# Nanobody mutations at a helical surface of a polyketide cyclase

The surface this nanobody covers is built mostly from helices near the two ends of the target's chain, with neighbouring loops around its rim. It mixes leucines and aromatic rings with aspartates and asparagines. The target is a polyketide cyclase from Gammaproteobacteria, possibly a single domain of it. All structures and binding outcomes here are computational predictions, not measured results.

Target sequence: MKITKKIVINQPADLVWNFIAYDFDQAHLWMGPIPHSYAIGTGNSKQGAPMEGRICHLSDKADGAKAKEVITAFDDANKSLTFEVTSINVPAIIPIKKNVVSMTVKSLGRNQSQVIWVSRPQIKAFAYPLYPLLKLGAGAAFKGLLKDLKNYAENHLTQSSAASKLKSA

Starting nanobody: ELQLVESGGGLVQAGGSLTVSCAASGFTFSSYGMGWSRQAPGKERELVAYIPSYGNTWYEDTVKGRFTISRDNAKNTLYLQMNSLKPEDTAMYYCARPDDVYKGGWYWGQGTQVTVSG

Structure prediction before any mutation:
Amino acid sequence: MKITKKIVINQPADLVWNFIAYDFDQAHLWMGPIPHSYAIGTGNSKQGAPMEGRICHLSDKADGAKAKEVITAFDDANKSLTFEVTSINVPAIIPIKKNVVSMTVKSLGRNQSQVIWVSRPQIKAFAYPLYPLLKLGAGAAFKGLLKDLKNYAENHLTQSSAASKLKSA
Amino acid sequence: ELQLVESGGGLVQAGGSLTVSCAASGFTFSSYGMGWSRQAPGKERELVAYIPSYGNTWYEDTVKGRFTISRDNAKNTLYLQMNSLKPEDTAMYYCARPDDVYKGGWYWGQGTQVTVSG
């Protein structure tokens, strides 16, 4: 199964790449479904990646389901990375075995970029009859994550009322 | 209580230098990427520099080579060194951090005014 989603973000490619790659452990700041995330490993990783991977919690429960996402390719010059997603504490009935995700940022000009999300989920054998539904649902989910990224990357240009509230507490 | 307090703004002649600082408290400073935004009179706020928690800094094109963002995690302080200042750099400068409660939002302080004359 291969799912490709694209979005145009009205920010420079270098900035968007920083949010995706160098803030890789900060997924909880923009991914709506992810309440908590943190880095796996420090120091040198493959091809100069800033970390080995991340853990993304899929719920607010500390011992709940998580996604383990390990960086397998990192190309800073072409603003592309690839990571492998596996599950932790996920019921066996969940039909995804693992997923390989590539994210690429292309410049469309001084203040505009395109983010390309390519996902290759591996479906468990028992779930194959559901293949069209799983592809449609995953496609909608990845489109939603790209909209979250666009909102995050573009919202720093608008005044946040949260800073005022934090000073008055 | 989360606070971001900018300081070090002032009046400077064109071609001069200035460093602005942001004192941060109420959160684990080293765990967040941080940025500097500016808002000139009659203009929208723009991000001019960003330093991730890991890896490379980013600069907006008009300040690249002149401005340097840095951080001191032991002092919970963010810096912006501004060299070769121009009148168009005149703005209120804000320290910014992503909002992890209201996703897609950013916290910033009250700002510090930088005015470049000449």
């Amino acid at each position: 199964m291969k799912i490709t989603k694209k979005i145009v973000i009205n920010q420079p490619a270098d900035l968007v790449w920083n949010f995706i790659a160098y803030d890789f452990d900060q997924a909880h700041l923009w991914m709506g479904p992810i309440p908590h995330s943190y880095a796996i490993g420090t120091g040198n990783s493959k091809q100069g990646a800033p970390m080995e991977g991340r853990i993304c919690h899929l719920s607010d429960k500390a011992d709940g389901a998580k996604a383990k996402e390990v960086i397998t390719a990192f190309d800073d010059a072409n603003k592309s990375l690839t990571f492998e997603v596996t599950s932790i504490n996920v019921p066996a009935i969940i039909p995804i075995k693992k997923n390989v995700v590539s994210m690429t940022v292309k410049s469309l000009g001084r203040n505009q970029s395109q983010v390309i999300w390519v996902s290759r989920p591996q479906i468990k054998a028992f779930a194959y009859p559901l293949y069209p539904l799983l592809k449609l649902g995953a496609g909608a989910a990845f489109k939603g994550l790209l909209k979250d990224l666009k909102n995050y990357a573009e919202n720093h240009l608008t005044q946040s009322s949260a800073a005022s509230k934090l000073k008055s507490a | 209580e989360l606070q971001l307090v900018e300081s070090g703004g002032g009046l400077v002649q064109a071609g001069g230098s200035l460093t602005v600082s942001c004192a941060a408290s109420g959160f684990t400073f080293s765990s967040y990427g941080m940025g500097w935004s500016r808002q000139a009179p009659g203009k929208e706020r723009e991000l001019v520099a960003y330093i991730p928690s890991y890896g490379n800094t980013w600069y907006e094109d008009t300040v690249k080579g002149r401005f340097t963002i840095s951080r001191d995690n032991a002092k919970n302080t963010l810096y912006l060194q501004m060299n070769s200042l121009k009148p168009e750099d005149t703005a209120m400068y804000y320290c910014a951090r992503p909002d992890d409660v209201y996703k897609g939002g950013w916290y910033w302080g009250q700002g510090t005014q930088v005015t470049v004359s000449g």

Residues are numbered sequentially along each chain, not by an antibody scheme, and CDR1, CDR2 and CDR3 are the nanobody's binding loops. Each candidate makes one mutation in the baseline, which is the best design so far.

## The CDR3 loop

Problem: What does Y102R do, trading an aromatic ring in CDR3 for a long, positive side chain?

Solution: The candidate scores above the starting design. Neither tyrosine nor arginine makes a steady target contact here. Elsewhere, binder W106 gains a hydrogen bond to the backbone of target Y152, while binder Y107 leaves target L166. The benefit may be indirect, arising from how the loop settles. R102 joins the baseline.

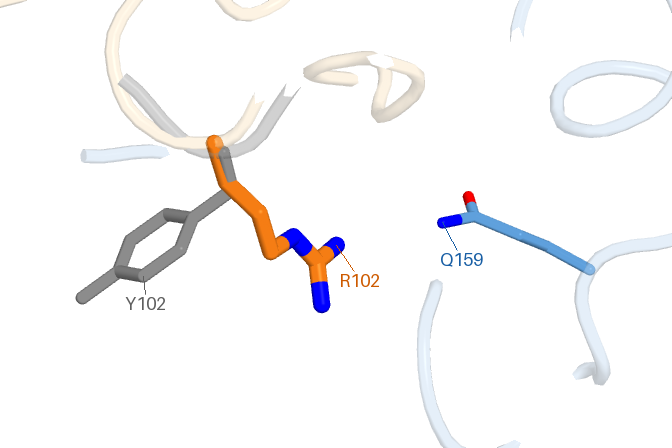
Y102R is shown near target Q159, with the old side chain gray, the new one orange and the target residue blue. Here and below, any dashes link polar atoms that lie close in one sampled model; the text counts only contacts that most of the models share.

Problem: How does G105L fare, putting a branched hydrophobic side chain where CDR3 has none?

Solution: By the model, this candidate is less likely to bind than the baseline. The glycine grazes target N155, whereas the leucine finds no lasting partner. Binder G104 also loses its backbone hydrogen bond to target N155, and binder Y50 comes away from target L15. Glycine may allow a loop shape that leucine hinders, and G105 stays.

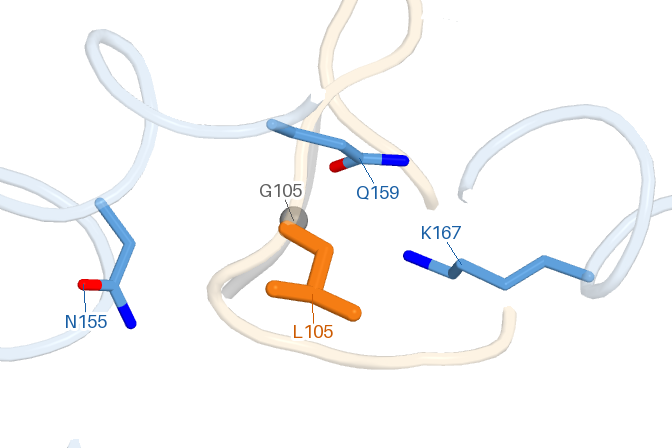
G105L is shown with target N155, Q159 and K167.

Problem: What follows from Y107L, which replaces the ring at the end of CDR3 with a smaller aliphatic group?

Solution: The model makes this candidate more likely to bind. The baseline's tyrosine has no steady hold on the target, and the leucine has none either. However, binder R102 gains a hydrogen bond to the backbone of target H28. Arginine is a good donor for backbone carbonyls, and leucine may help the loop present it. L107 is carried forward alongside R102.

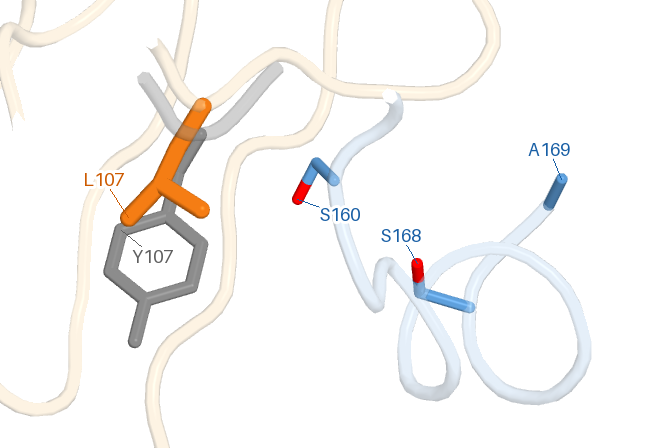
Y107L appears with target S160, S168 and A169.

## CDR2 and neighbouring CDR1

Problem: What happens when P52A exchanges a rigid proline in CDR2 for alanine?

Solution: It scores above the baseline. Alanine rests against target Y22, just as proline does. Nearby, binder N56 now lies against target N18 and hydrogen-bonds to it, a natural pairing of two amides. Binder W108, in the framework, also gains contact with target S160. Removing the proline ring plausibly lets CDR2 fit the helix more closely. The baseline now holds A52, R102 and L107.

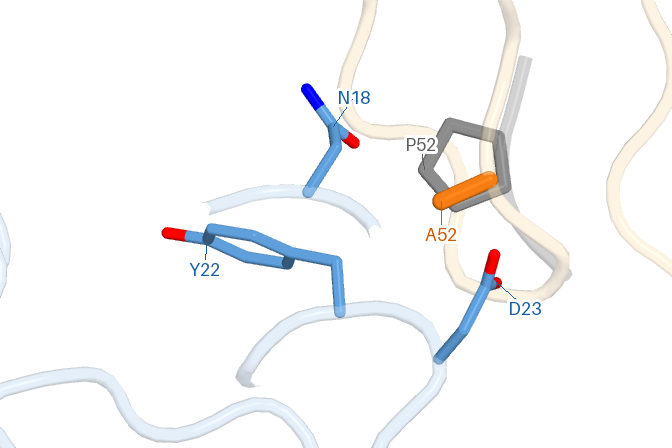
P52A is drawn beside target N18, Y22 and D23.

Problem: How does the design respond to Y50A, which shortens a CDR2 tyrosine to a methyl group?

Solution: This candidate scores far below the baseline. The tyrosine lies against target L15, N18, F19 and D23 and makes a hydrogen bond to that aspartate. With alanine, the model cannot place the nanobody with confidence, so there are no new contacts to interpret. The likely cost is the loss of a broad ring covering a partly hydrophobic patch. Y50 is retained.

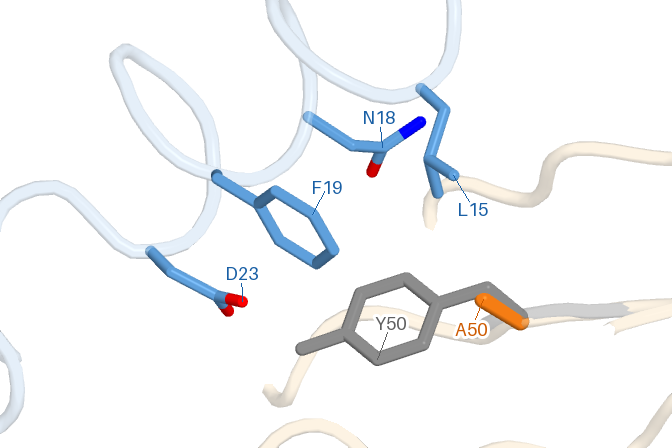
The Y50A variant is laid onto the baseline's pose, with target L15, N18, F19 and D23.

Problem: What is the effect of G33R, adding length and positive charge in CDR1?

Solution: Binding becomes far less likely, by the model. The glycine sits at the edge of contact with target D23, and the arginine variant has no reliable placement on the target. A nearby aspartate could in principle pair with arginine, but only if the side chain fits. There is probably too little room here, and the baseline keeps G33.

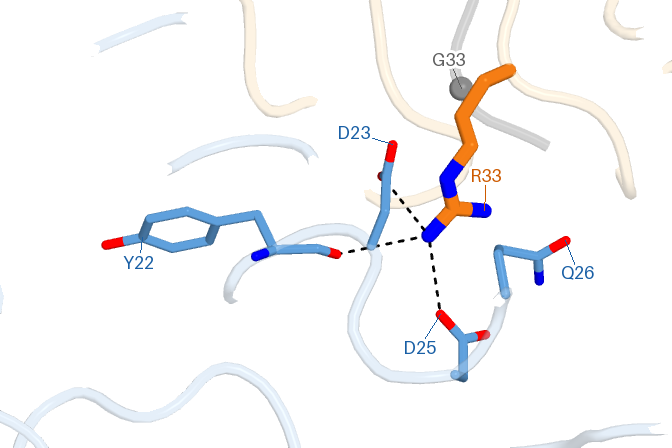
G33R is shown with target Y22, D23, D25 and Q26.

## The middle of CDR3

Problem: Where does G104S rank, with a small hydroxyl-bearing residue in place of glycine?

Solution: It scores below the baseline. Glycine brushes target N155 and Q159, while serine brushes target N151 and N155 in a shifted pose. Binder V101 loses its backbone hydrogen bond with target L29 and its packing against target N151 and Y152. In exchange, binder P98 and K103 meet target L29, and the lysine hydrogen-bonds to the backbone of target H28. Glycine's backbone freedom may suit this stretch better, and G104 remains.

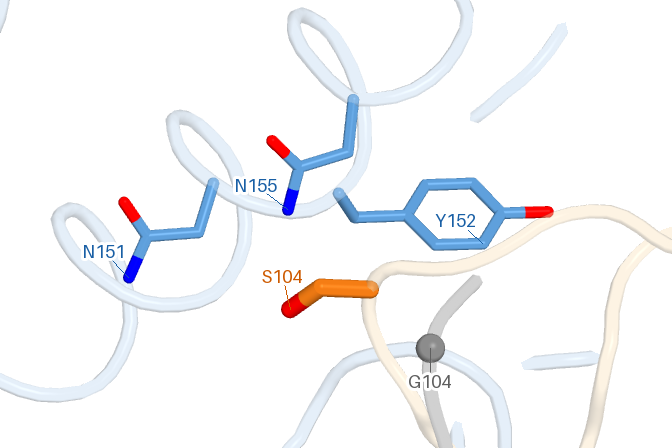
G104S is shown with the old binder laid onto the new pose, beside target N151, Y152 and N155.

Problem: What comes of V101K, which turns a compact hydrophobic residue into a flexible, charged one?

Solution: The candidate scores about level with the baseline. Valine shares a backbone-to-backbone hydrogen bond with target L29 and nestles against target W30, N151 and Y152. Lysine holds none of these contacts, and the pose moves. Binder R102 leaves target G32, but binder P98 reaches target L29, and binder K103 hydrogen-bonds to the backbones of target H28 and M31. This alternative arrangement may offset the losses. V101 stays.

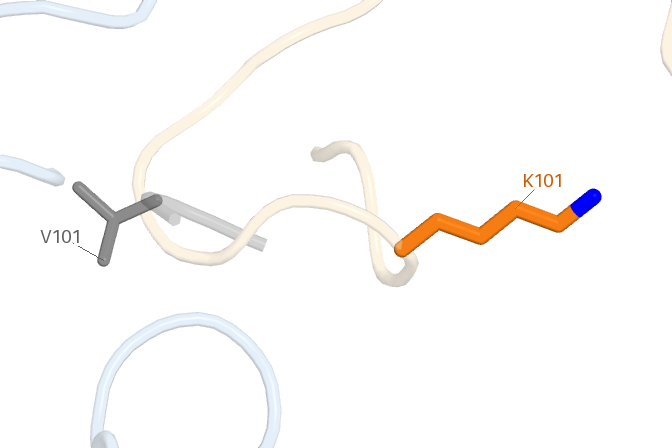
V101K is shown with the old binder laid onto the new pose and no target residue near enough to draw.

## Across the CDR2 and CDR3 faces

Problem: How does W58Y compare, with one aromatic ring in place of two fused rings in CDR2?

Solution: By the model, it is about as likely to bind as the baseline. Tyrosine covers target P12, D14 and L15 as tryptophan does, although binder W108 loses its contact with target S160. Either aromatic side chain appears large enough for this patch. The baseline keeps W58.

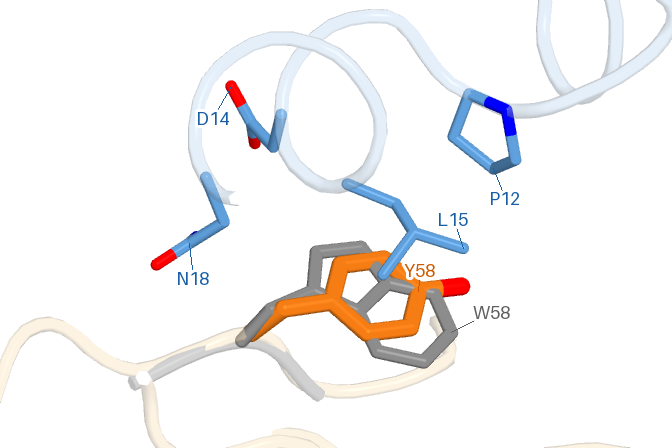
W58Y appears with target P12, D14, L15 and N18.

Problem: What does one extra carbon do in the CDR3 mutation V101I?

Solution: The predicted chance of binding is essentially unchanged. Isoleucine preserves valine's backbone hydrogen bond with target L29 and its packing against target W30, N151 and Y152, and it also reaches target N155. The site seems to have room for the larger branched residue, but the added contact brings no clear benefit. The mutation is not carried forward.

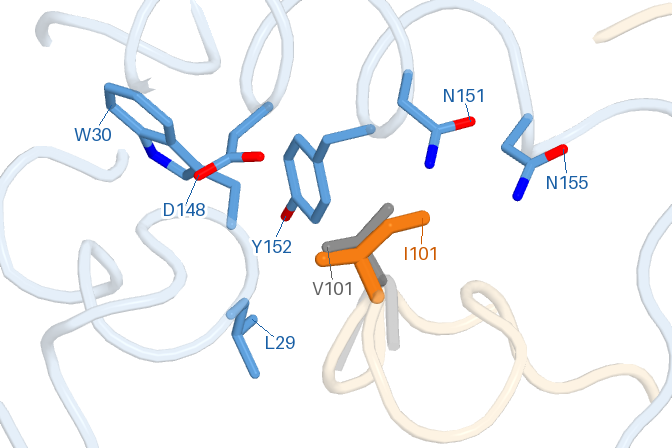
V101I is drawn among target L29, W30, D148, N151, Y152 and N155.

Problem: What results when D99A removes a negative charge from CDR3?

Solution: Candidate and baseline score about the same. Aspartate and alanine both make only glancing contact with target L29 and Y152. The carboxylate has no steady partner on the target, which may be why removing it matters so little. D99 is left in place.

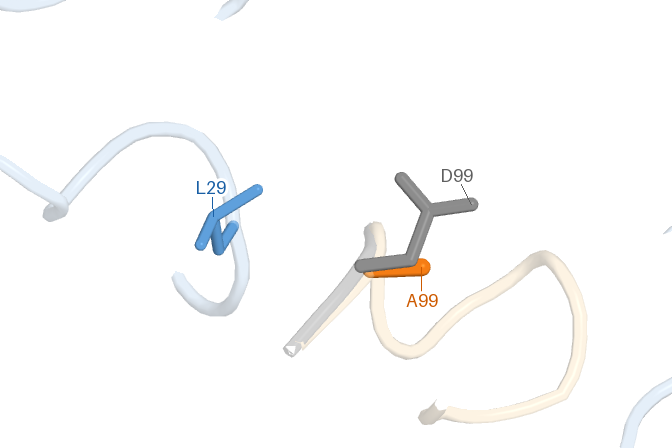
D99A is shown next to target L29.

Problem: How does Y50F fare, keeping the CDR2 ring while dropping its hydroxyl?

Solution: It scores on a par with the baseline. Phenylalanine still sits against target L15, N18, F19 and D23, though it cannot make tyrosine's hydrogen bond to the aspartate. In the framework, binder R45 gains contact with target L157. Set beside Y50A, this suggests that the ring matters much more than the hydroxyl. The baseline retains tyrosine.

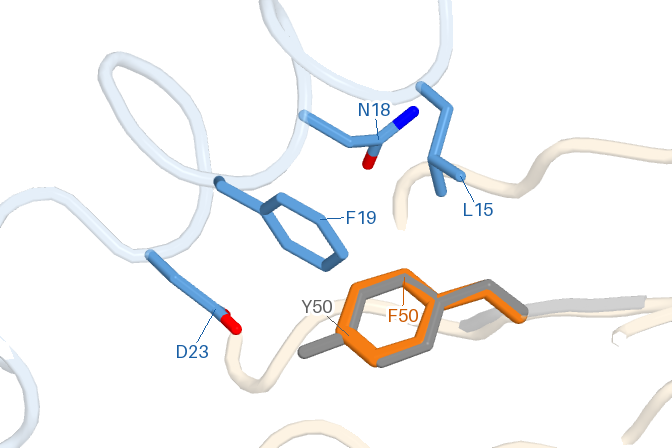
Y50F is shown with target L15, N18, F19 and D23.

Problem: And what of Y50L, which puts a branched aliphatic side chain at the same position?

Solution: The model finds this candidate far less likely to bind. Where tyrosine spans target L15, N18, F19 and D23, leucine yields no trustworthy pose. Since phenylalanine is tolerated and both alanine and leucine fall far behind, hydrophobicity alone seems insufficient. The patch appears to need the size and flat shape of an aromatic ring, and Y50 stays.

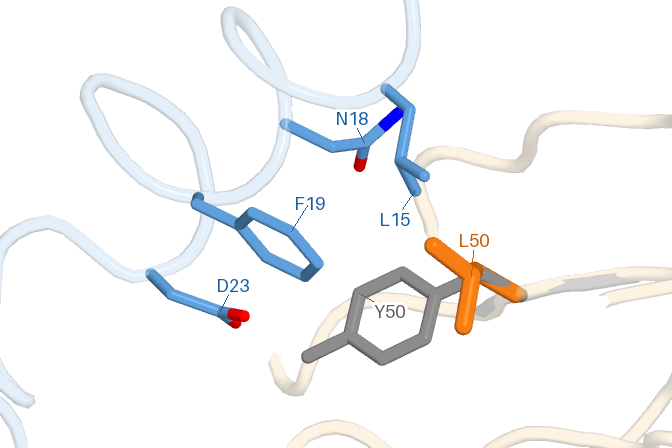
The Y50L variant is laid onto the baseline's pose, beside target L15, N18, F19 and D23.

Problem: What changes with S53R, which brings a positive charge into CDR2?

Solution: The candidate is about as likely to bind as the baseline, by the model. Arginine keeps the hydrogen bond that serine's backbone makes to target D23, and it adds packing and a salt bridge with target D25. Binder W108 gains contact with target T158, while binder N56 stops packing against target N18. A salt bridge often does little more than repay the cost of drawing its charges out of water, which may apply here. S53 remains.

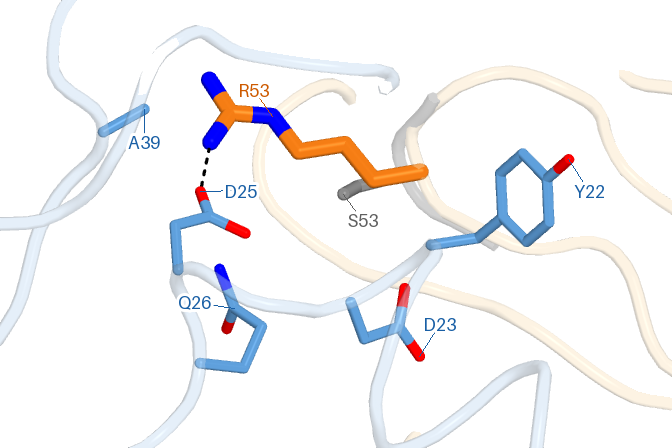
S53R appears with target Y22, D23, D25, Q26 and A39.

Problem: Where does D100N land, replacing a CDR3 acid with a neutral amide of similar shape?

Solution: It scores roughly even with the baseline. Aspartate lightly touches target H28 and L29, while asparagine skims only the leucine, and the nanobody shifts. Binder V101 gives up its backbone bond with target L29 and its packing against target N151 and Y152. Meanwhile, binder P98 meets target L29, and binder K103 hydrogen-bonds to the backbones of target H28 and M31. The exchange resembles that of V101K, suggesting that CDR3 has more than one workable arrangement. D100 is kept.

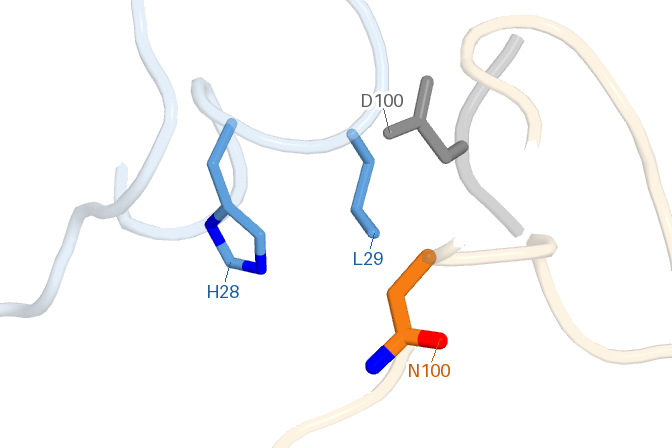
D100N is shown with the old binder laid onto the new pose, near target H28 and L29.

## The whole interface

The best design overall carries P52A, Y102R and Y107L. It scores far above the starting nanobody, and its interface is predicted with moderate confidence.

Final nanobody: ELQLVESGGGLVQAGGSLTVSCAASGFTFSSYGMGWSRQAPGKERELVAYIASYGNTWYEDTVKGRFTISRDNAKNTLYLQMNSLKPEDTAMYYCARPDDVRKGGWLWGQGTQVTVSG

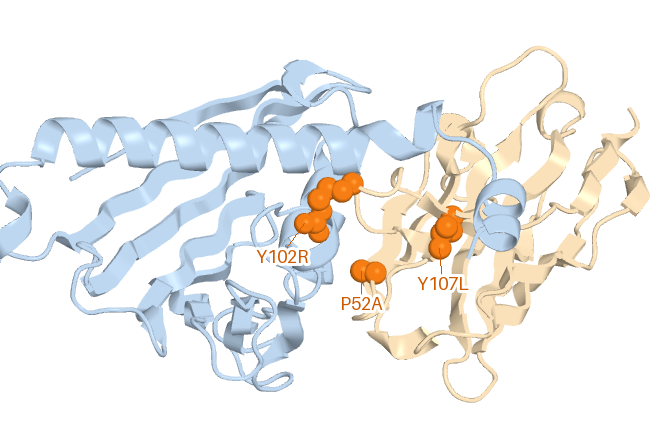
The final complex shows the target in pale blue and the binder in pale orange, with the P52A, Y102R and Y107L side chains as orange spheres.

The predictions most clearly favor an aromatic ring, tyrosine or phenylalanine, at binder position 50, over target L15, N18, F19 and D23. Around it, they prefer alanine to proline at binder position 52, against target Y22. They accept either tryptophan or tyrosine at binder position 58, over target P12, D14 and L15. The modelled framework adds support, with binder L47 against target L15 and H156, and a salt bridge from binder D61 to target R110, though no candidate tests these positions.

In CDR3, the predictions favor arginine over tyrosine at position 102, where the final design hydrogen-bonds to the backbones of target H28 and G32. They also favor leucine over tyrosine at binder position 107, apparently for indirect reasons. Binder W106, also untested, covers target F19 and H156. Valine or isoleucine at binder position 101 fits against target W30, N151 and Y152, although lysine does about as well in a different pose.

The changes to avoid, by the model, are replacing the binder's ring at position 50 with alanine or leucine, and enlarging its glycines at 33, 104 and 105, judging from one substitution at each. Removing the binder's negative charge at 99 or 100, or adding a salt bridge from position 53, leaves predicted binding about where it is.